Study Notes: A Small Helical Binder Against a DUF3467 Protein

A tyrosine at the start of an exposed strand gives this site its character: a broad aromatic ring that a binder can cover from several sides. The target is a DUF3467 domain-containing protein from Methanomicrobia, and the binder is a 94-residue minibinder. No laboratory has tested any of this: the structures are models, and each effect is called from a structure prediction model's own rating of the interface.

Target sequence: MAEENTPQKLPAQPAPGQQPYEIVIEVSKEEDFKRFYAIGAIGVNNIYDFRVSFYNDDPELGQRNGVKKIQRKIGTEVILSPVAAKELARWLTQNVKDYENKFGEIKSQSGQRGNSKGTADNDTTVLDGYA

Starting binder: SNGLRRRITLPRPKTIKELIEMVKELIKNLISHKVIIEFIKEFAEENGASVDDIAKELQKQKKKLKKAYYYAIEGIMIKLFGREEFLKLLKKYQ

Backbone model:
């Protein structure tokens, strides 16, 4: 009877004060949670973050000369880390693709402006909103 | 009122190099700057790390980290320690 068991899957307990960090993330709504319907967004980014301003439109009353004006109002600004912005873009892109697979292609005019990045502006990148 | 739940387990850092790696992992896991700052403060208290020590090591890591992560970490440090003070320390060690 000389067979040695060598199972060793259970980790040793860490020493006191050397335990790994445990982070549990739960999602809830703020007490003042608000919904904002956005027809579009405009944004600007810098080295540290992306800033996305969501807007909607209001009609402007009392206009004369037969001209109707629309007031485009920014309702909220969201500031995202570059990682968060990348993950949001990936998630949205995939969800739009899934939607299109179920309901048909969404045709958009913004594709015609995707190559206007040749602007060598002074270190400030302005993300144009889509219309 | 509950939605998505996640659990993240990370090694407790013992060196500033390990702290920077933990901060990078927290960024990758979309942990807020506010929470990351609390971890940095806890590390500094536990290990006696100064802002000077942190700036020195971050400057060493600049060419080893991808630029996006370097600047994300730099931005968190600026938020925690103050822009003028932290950037002066980075310049000291460049």
């Amino acid at each position: 009877m000389a067979e040695e068991n060598t199972p060793q899957k259970l980790p040793a307990q860490p020493a006191p004060g050397q335990q790994p960090y445990e982070i549990v993330i739960e999602v809830s709504k703020e007490e003042d949670f608000k919904r904002f319907y956005a027809i579009g967004a405009i944004g600007v980014n810098n080295i540290y973050d992306f800033r996305v301003s969501f807007y909607n439109d209001d009609p402007e009353l009392g206009q004369r000369n037969g001209v109707k004006k629309i007031q485009r109002k920014i309702g909220t600004e969201v500031i995202l880390s570059p990682v968060a912005a990348k993950e949001l873009a990936r998630w949205l892109t995939q969800n739009v693709k899934d939607y299109e697979n179920k309901f048909g292609e969404i045709k958009s005019q913004s594709g015609q402006r995707g190559n206007s990045k040749g602007t060598a502006d002074n270190d400030t990148t302005v993300l144009d909103g889509y219309a | 009122s509950n939605g998505l739940r996640r659990r993240i387990t990370l090694p407790r850092p013992k060196t500033i190099k390990e702290l920077i790696e933990m901060v990078k992992e927290l960024i990758k896991n979309l942990i807020s700057h506010k929470v990351i700052i609390e971890f940095i403060k806890e590390f500094a208290e536990e290990n006696g790390a100064s802002v000077d020590d942190i700036a020195k090591e971050l400057q060493k890591q600049k060419k080893k980290l991808k630029k996006a992560y370097y600047y994300a970490i730099e931005g968190i440090m600026i938020k925690l320690f103050g822009r003028e003070e932290f950037l002066k320390l980075l310049k000291k060690y460049q």

The tyrosine is the target's Tyr21. The binder lays its first strand along the target strand, with backbone hydrogen bonds from Arg6, Ile8 and Leu10 to target Ile25, Ile23 and Tyr21. Its helices cover Tyr21 and Val83, and its last helix reaches the target's Tyr48. Each design below is compared with the template, meaning the best binder so far; at first, that is the starting binder.

1. Suppose someone swapped in Leu4 to Gly. Would that be an upgrade for binding? Leu4 sits in the loop before the binder's strand and only grazes the target's Ile25, Glu26 and Val27. No, the prediction is more of a wash, and the template stays. Gly4 still brushes Ile25 and Val27, while the binder's Arg5 now also rests on Val24. Leu4 was probably contributing little, so there was little to lose.

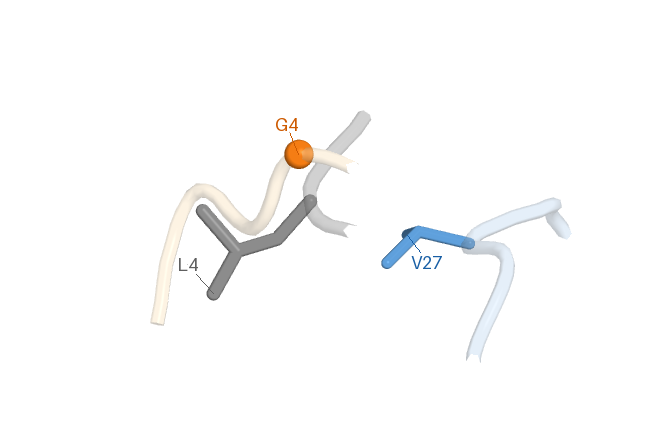
Leu4 to Gly in close-up, with the old side chain in gray, the new one in orange and the target's Val27 in blue. Only one of the repeated predictions is pictured each time, with dashes for its possible hydrogen bonds; the text goes by what most predictions agree on, which may be fewer bonds.

2. Tell me whether Ala72 to Tyr leaves the binder binding the target better or worse than the template. Ala72 lies on the last helix and has no lasting contact with the target. Better, by the model's estimate, so Tyr72 joins the template. Its side chain now lies against the target's Ser81 and Pro82, and neighboring Tyr69 reaches Val83. Thr9 loses its contacts with Glu22, and Leu30 loses Glu87. The likely gain is a large aromatic surface where there was only a methyl group.

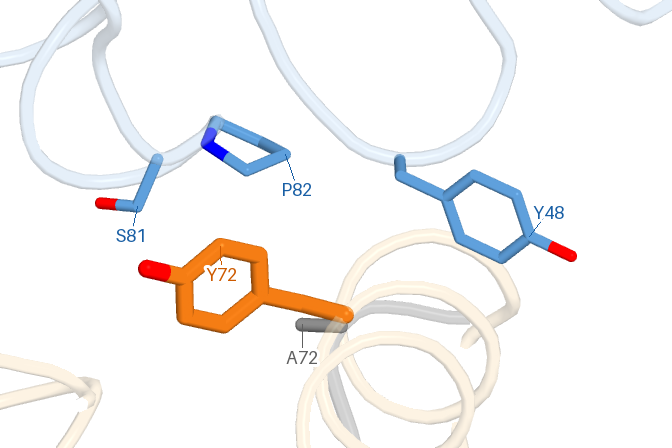
Ala72 to Tyr, shown with the target's Tyr48, Ser81 and Pro82.

3. Would you be so kind as to tell me whether the Tyr72 to His design binds the target more tightly or more loosely than the template does? Tyr72 covers the target's Ser81 and Pro82. More loosely, unfortunately, according to the prediction; Tyr72 stays. His72 keeps Ser81 but lets go of Pro82, and two neighbors lose packing: Tyr69 on Val83 and Glu74 on Tyr48. A smaller, more polar ring probably suits Pro82 less well.

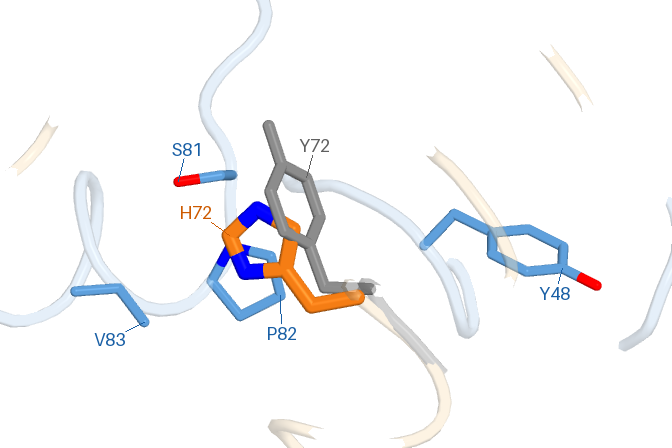
Tyr72 to His, shown with the target's Tyr48, Ser81, Pro82 and Val83.

4. Could Arg12 to Met together with Glu74 to Met weaken the interaction with the target? Arg12, in the loop after the strand, hydrogen-bonds to the backbone of Gly17 and Gln19 and to Tyr21. Glu74, on the last helix, hydrogen-bonds to Tyr48. Yes, the model expects a large loss, and the template is kept. It also gives no trustworthy placement for this design, so there are no new contacts to read. Met cannot replace the hydrogen bonds of either charged side chain, but the two swaps cannot be told apart here.

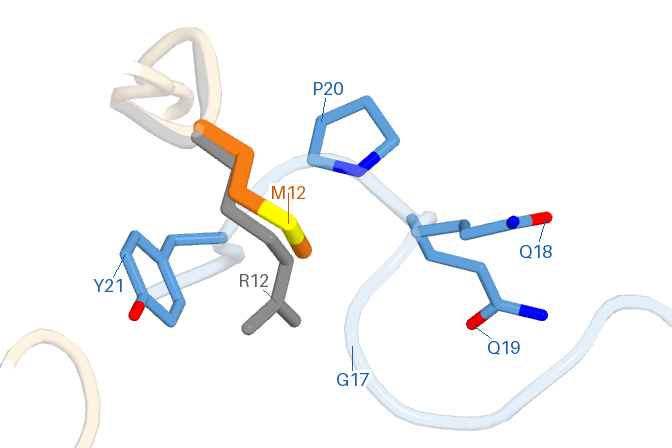
Arg12 to Met, with the variant laid onto the earlier design's pose, beside the target's Gly17, Gln18, Gln19, Pro20 and Tyr21.

5. Is the trio Arg5 to Asn, Ile31 to Glu and Tyr71 to Asn likely to be harmful to binding? Arg5 packs against the target's Glu26, Ile31 against Ile25, and Tyr71 against Ile47 and Tyr48. Yes, the prediction is a severe drop, and the template is unchanged. With no reliable pose, the new contacts are unknown. Two nonpolar or aromatic contacts become polar or charged, which may matter, though no single swap can be blamed.

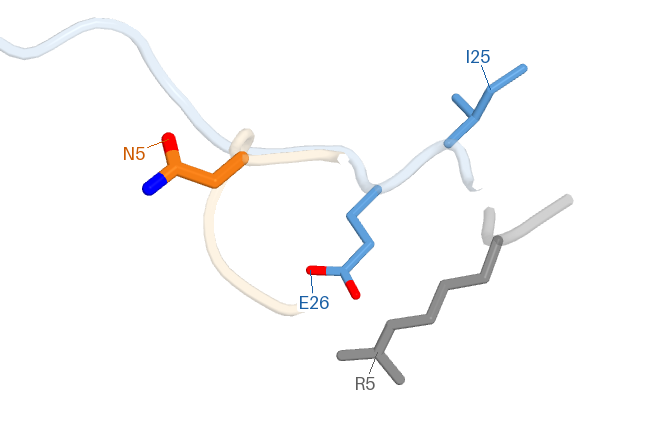
Arg5 to Asn, with the variant laid onto the earlier design's pose, beside the target's Ile25 and Glu26.

6. Suppose someone swapped in Phe39 to Ala. Would that be an upgrade for binding? Phe39, on the second helix, packs against the target's Tyr21 and Ile23. No, a downgrade is predicted, and Phe39 stays. Ala39 still meets Tyr21 but not Ile23, although Leu4 picks up Val27 and Ile31 picks up Ile23. The likeliest cost is nonpolar bulk that those gains don't repay.

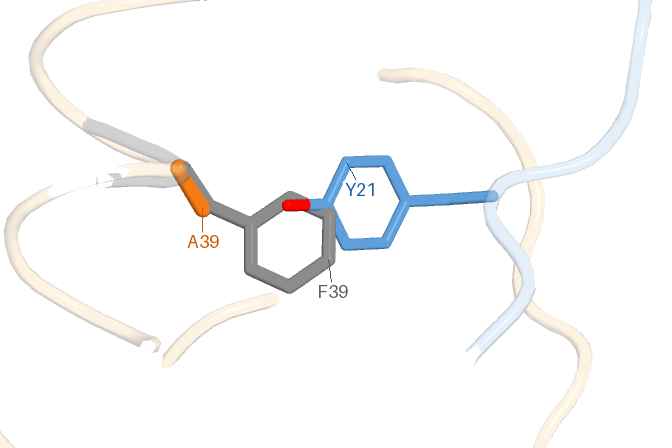
Phe39 to Ala, with the old binder laid onto the new pose, beside the target's Tyr21.

7. Tell me whether Asn2 to Met leaves the binder binding the target better or worse than the template. Asn2 is near the binder's start and has no steady contact with the target. Neither; predicted binding looks about equal, and the template stands. Met2 finds no steady contact either, which fits a position lying outside the interface.

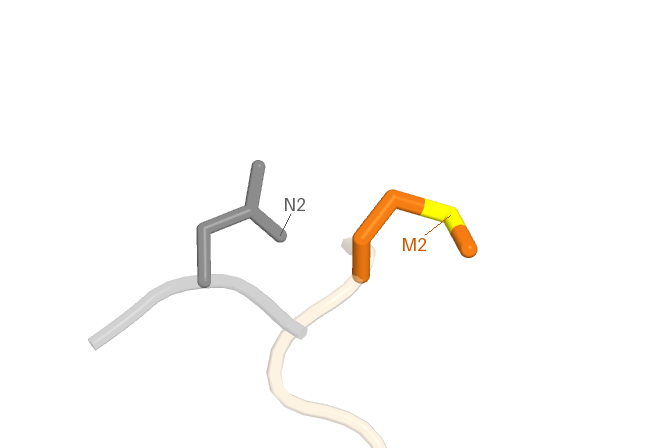
Asn2 to Met, with the old binder laid onto the new pose; no target residue is close enough to be drawn.

8. Would you be so kind as to tell me whether the design carrying Asn2 to Met and Glu42 to Phe binds the target more tightly or more loosely than the template does? Asn2 touches nothing steadily, while Glu42, on the second helix, packs against Tyr21. Much more loosely, the model predicts, so neither swap is kept. Phe42 only skims Tyr21, and Tyr72 loses Pro82, though Thr9 gains Pro20. Since Met2 alone changed little, Phe42 is the likelier culprit: a bulky, uncharged ring seems a poor substitute for Glu here.

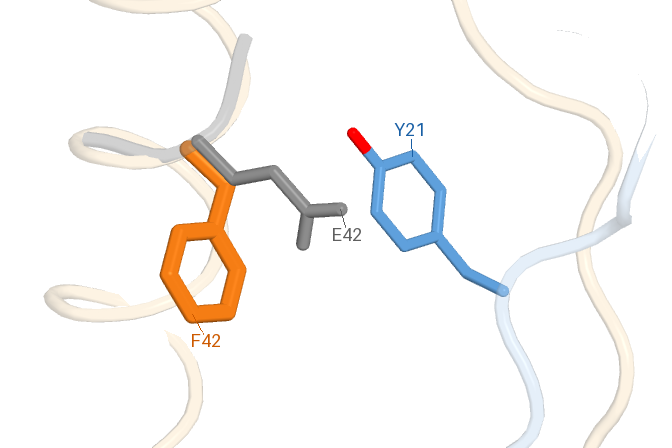
Glu42 to Phe, shown with the target's Tyr21.

9. Could Glu74 to Arg weaken the interaction with the target? Glu74 packs against the target's Tyr48 and hydrogen-bonds to it. Yes, it likely weakens it, and by a wide margin in the prediction; Glu74 remains. Arg74 merely grazes Ile47 and Tyr48, and regained contacts between Thr9 and Glu22 don't compensate. Reversing the charge and losing that hydrogen bond is the probable reason.

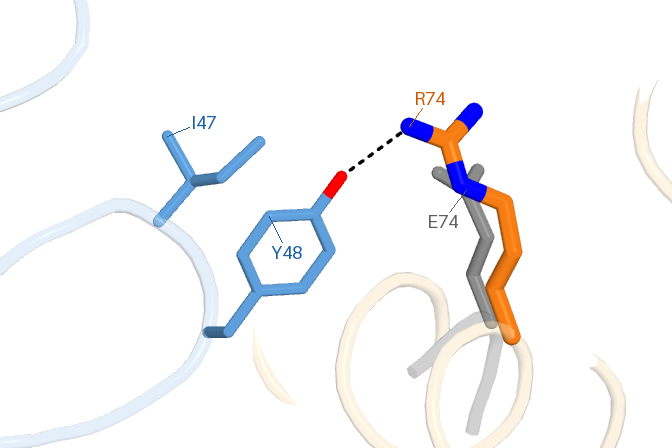
Glu74 to Arg, shown with the target's Ile47 and Tyr48.

10. Is the combination of Phe39 to Ala, Tyr72 to Glu and Ile78 to Ser likely to be harmful to binding? Phe39 covers Tyr21 and Ile23, Tyr72 covers Ser81 and Pro82, and Ile78, farther along the last helix, rests on Tyr48. Yes, likely harmful, says the prediction, and all three originals stay. Ala39 keeps Tyr21, Glu72 only skims its surroundings, and Ser78 touches nothing steadily. Arg12, Pro13 and Glu42 also lose packing on Tyr21. Ala39 alone was already predicted to cost binding; what the others add cannot be separated.

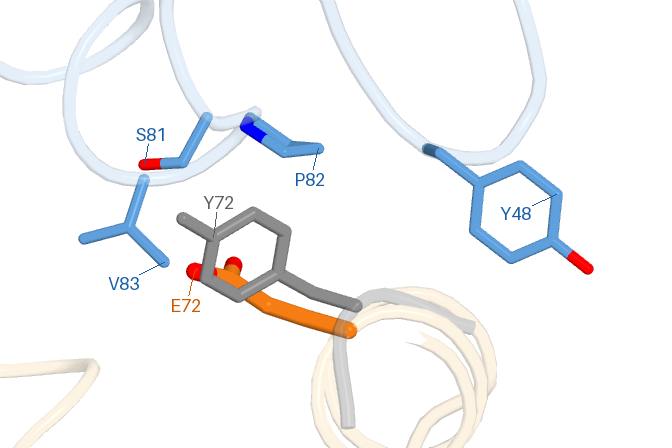
Tyr72 to Glu, shown with the target's Tyr48, Ser81, Pro82 and Val83.

11. Suppose someone swapped in Ala68 to Phe. Would that be an upgrade for binding? Ala68, at the near end of the last helix, lightly brushes the target's Pro82. No, a steep downgrade is predicted, and Ala68 stays. Phe68 does pack against Pro82 and Val83, yet Tyr69 loses Val83 and Glu74 loses its packing on Tyr48. The added bulk probably disturbs neighbors that matter more than the contacts it brings.

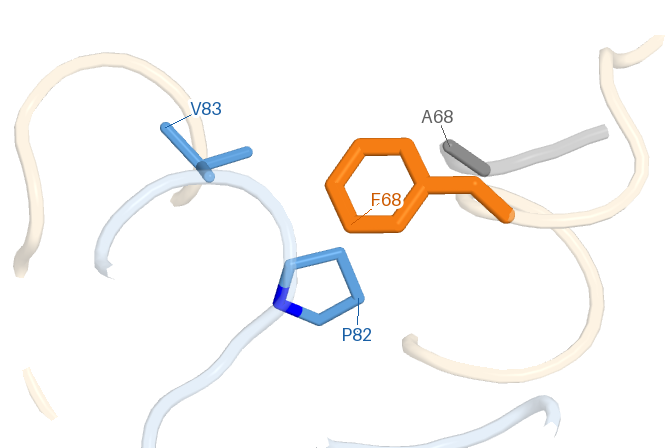
Ala68 to Phe, shown with the target's Pro82 and Val83.

12. Tell me whether Arg6 to Phe, Ile8 to Phe and Glu74 to Asp together leave the binder binding the target better or worse than the template. Arg6 and Ile8 pair with the target strand through backbone hydrogen bonds to Ile25 and Ile23, and Glu74 bonds to Tyr48. Far worse, in the model's view, so the template holds. There is no dependable pose to show what became of those contacts. Two bulky rings in the strand and a shorter acid on the helix are all suspects, and nothing here separates them.

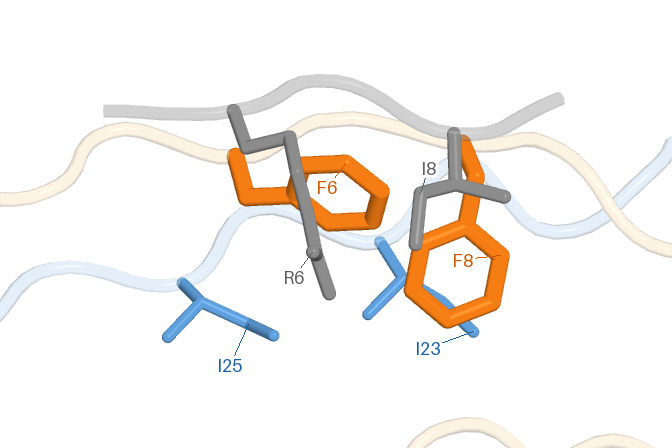
Arg6 to Phe and Ile8 to Phe, shown with the target's Ile23 and Ile25.

13. Would you be so kind as to tell me whether the design with Leu10 to Ser, Tyr71 to Met and Tyr72 to Thr binds the target more tightly or more loosely than the template does? Leu10 makes a backbone hydrogen bond to Tyr21, Tyr71 packs on Ile47 and Tyr48, and Tyr72 on Ser81 and Pro82. More loosely, by prediction, and none of the three is adopted. Ser10 keeps the backbone bond, Met71 keeps only Ile47, and Thr72 just grazes the target. Lost aromatic surface on the helix may be part of it, but the shares are unknown.

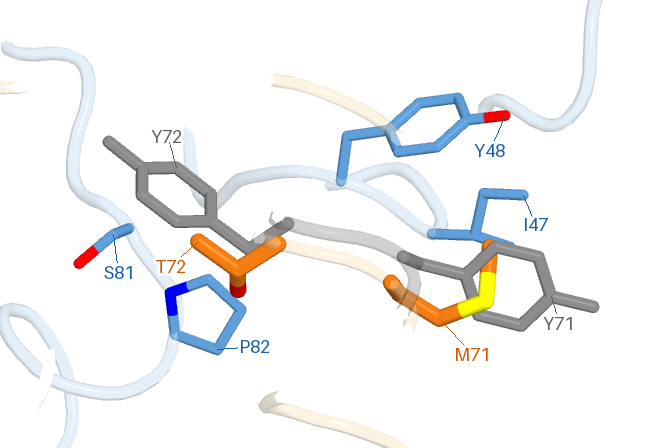
Tyr72 to Thr and Tyr71 to Met, shown with the target's Ile47, Tyr48, Ser81 and Pro82.

14. Could Arg5 to Glu, Phe39 to Leu and Lys66 to Glu, made together, weaken the interaction with the target? Arg5 packs against Glu26, Phe39 against Tyr21 and Ile23, and Lys66, in a loop, touches nothing steadily. Unlikely; the model expects them to strengthen it, and all three enter the template. Glu5 only grazes Ile25 and Glu26, Leu39 keeps Tyr21, and Glu66 remains free of the target. Thr9 regains Glu22 while Arg7 loses its salt bridge to that residue. These contacts don't clearly explain the gain, and no one swap can claim it.

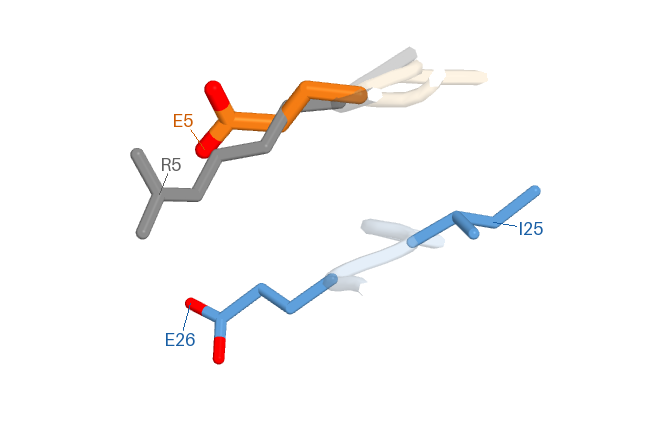
Arg5 to Glu, shown with the target's Ile25 and Glu26.

15. Is the set Arg7 to Trp, Leu26 to Arg and Leu39 to Asn likely to be harmful to binding? Arg7, on the strand, packs against Val24; Leu26, on the first helix, brushes Ile23; the newly adopted Leu39 packs on Tyr21. Yes, likely very harmful, the prediction says, and the template is untouched. No confident placement emerges, so the contacts are silent. Putting polar or charged groups in place of two leucines is a plausible problem, but Trp7 cannot be ruled out.

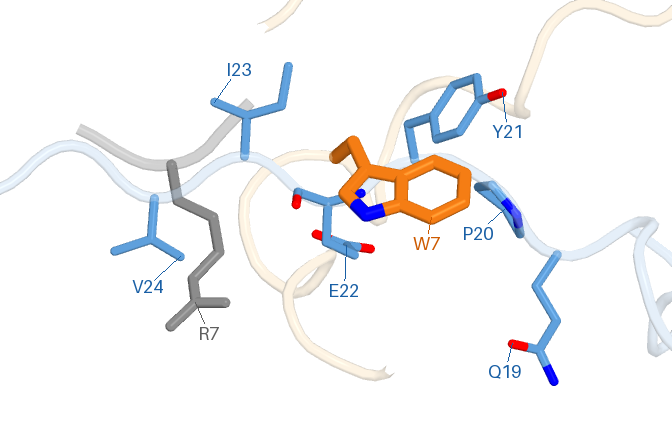
Arg7 to Trp, with the variant laid onto the earlier design's pose, beside the target's Gln19, Pro20, Tyr21, Glu22, Ile23 and Val24.

16. Suppose someone swapped in Arg12 to Tyr. Would that be an upgrade for binding? Arg12 packs on Gly17, Gln18 and Tyr21 and hydrogen-bonds to the backbone of Gly17 and Gln19. No, a downgrade is the forecast, and Arg12 stays. Tyr12 packs on the same three residues but makes neither hydrogen bond, and Glu42 loses Tyr21. The missing bonds are the likely cost.

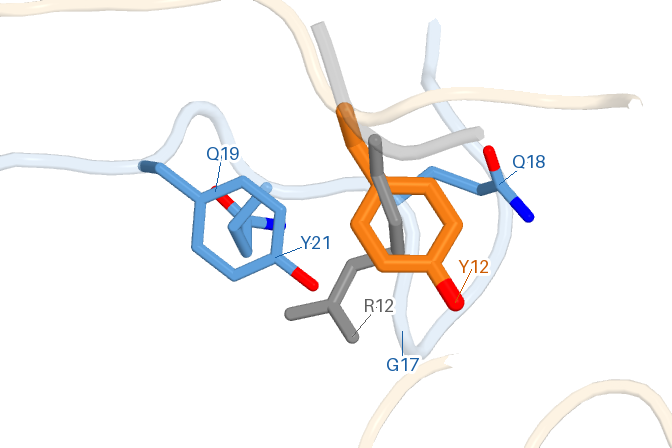
Arg12 to Tyr, shown with the target's Gly17, Gln18, Gln19 and Tyr21.

17. Tell me whether Tyr72 to Met leaves the binder binding the target better or worse than the template. Tyr72 still covers Ser81 and Pro82. Worse, the model predicts, so Tyr72 holds its place. Met72 packs on Pro82 and Val83 instead, and Ile27 gains Val83, but Arg12 loses Gln18, Ala68 loses Pro82 and Tyr71 loses Tyr48. Met is nonpolar but not aromatic, which may be why it falls short of Tyr.

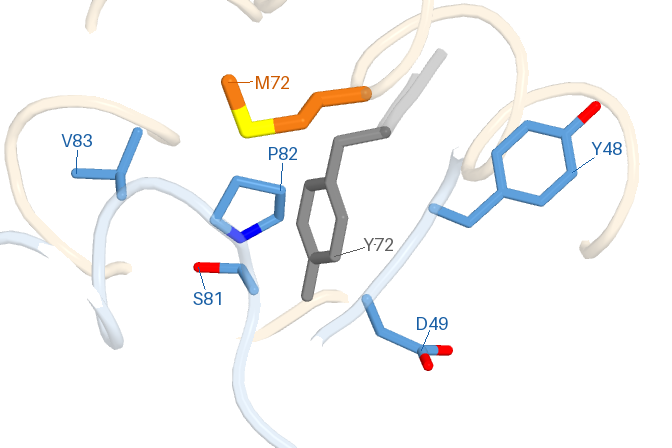
Tyr72 to Met, shown with the target's Tyr48, Asp49, Ser81, Pro82 and Val83.

18. Would you be so kind as to tell me whether the design with Leu10 to Ile and Gly75 to Leu binds the target more tightly or more loosely than the template does? Leu10 holds its backbone hydrogen bond to Tyr21, and Gly75, on the last helix, barely meets Tyr48. More tightly, by prediction, and both swaps are carried forward. Ile10 keeps the backbone bond, and Leu75 packs on Tyr48, though Ile78 loses that residue. A nonpolar side chain where Gly had none probably helps, but the two swaps were never tested apart.

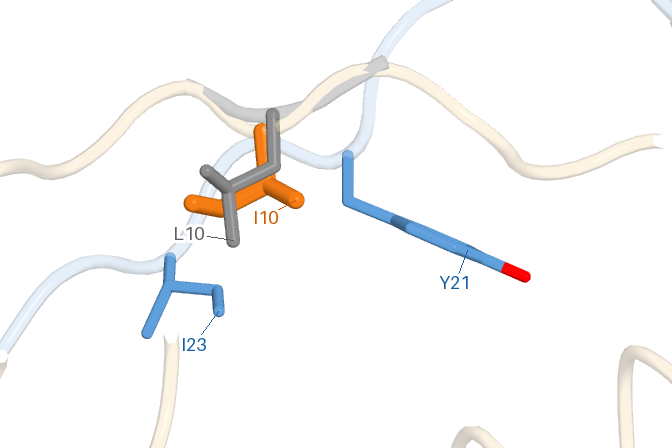
Leu10 to Ile, shown with the target's Tyr21 and Ile23.

This last design is the best overall, predicted to be far better than the starting binder. It carries Glu5, Ile10, Leu39, Glu66, Tyr72 and Leu75.

Final binder: SNGLERRITIPRPKTIKELIEMVKELIKNLISHKVIIELIKEFAEENGASVDDIAKELQKQKKKLEKAYYYYIELIMIKLFGREEFLKLLKKYQ

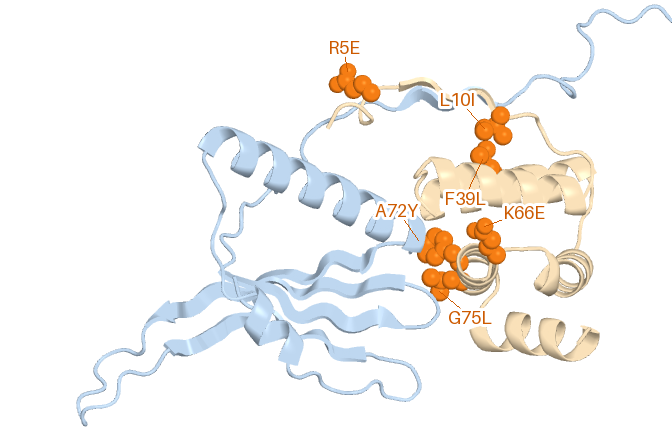
The whole final complex, with the target in pale blue, the binder in pale orange, and the side chains that differ from the start as orange spheres.

What does this target want from a binder? The predictions favor a strand paired with the target's, held by backbone hydrogen bonds from positions 6, 8 and 10. Phe at 6 and 8 appeared only in a failing combination, so the warning against it is tentative. Around Tyr21, they favor Arg at 12, Glu at 42 and a sizeable nonpolar side chain at 39: Ala was too small, while Leu came in with a winning group. On the last helix, Glu at 74 suits Tyr48, and reversing its charge is strongly disfavored. Position 72 wants Tyr over Ala, His or Met, to cover Ser81 and Pro82. Position 68 should stay small, since new contacts there came at its neighbors' expense. Leu at 75 looks useful, and so does Glu at 5, but each arrived with other swaps. Position 2 seems free to vary, and Gly at 4 made little difference.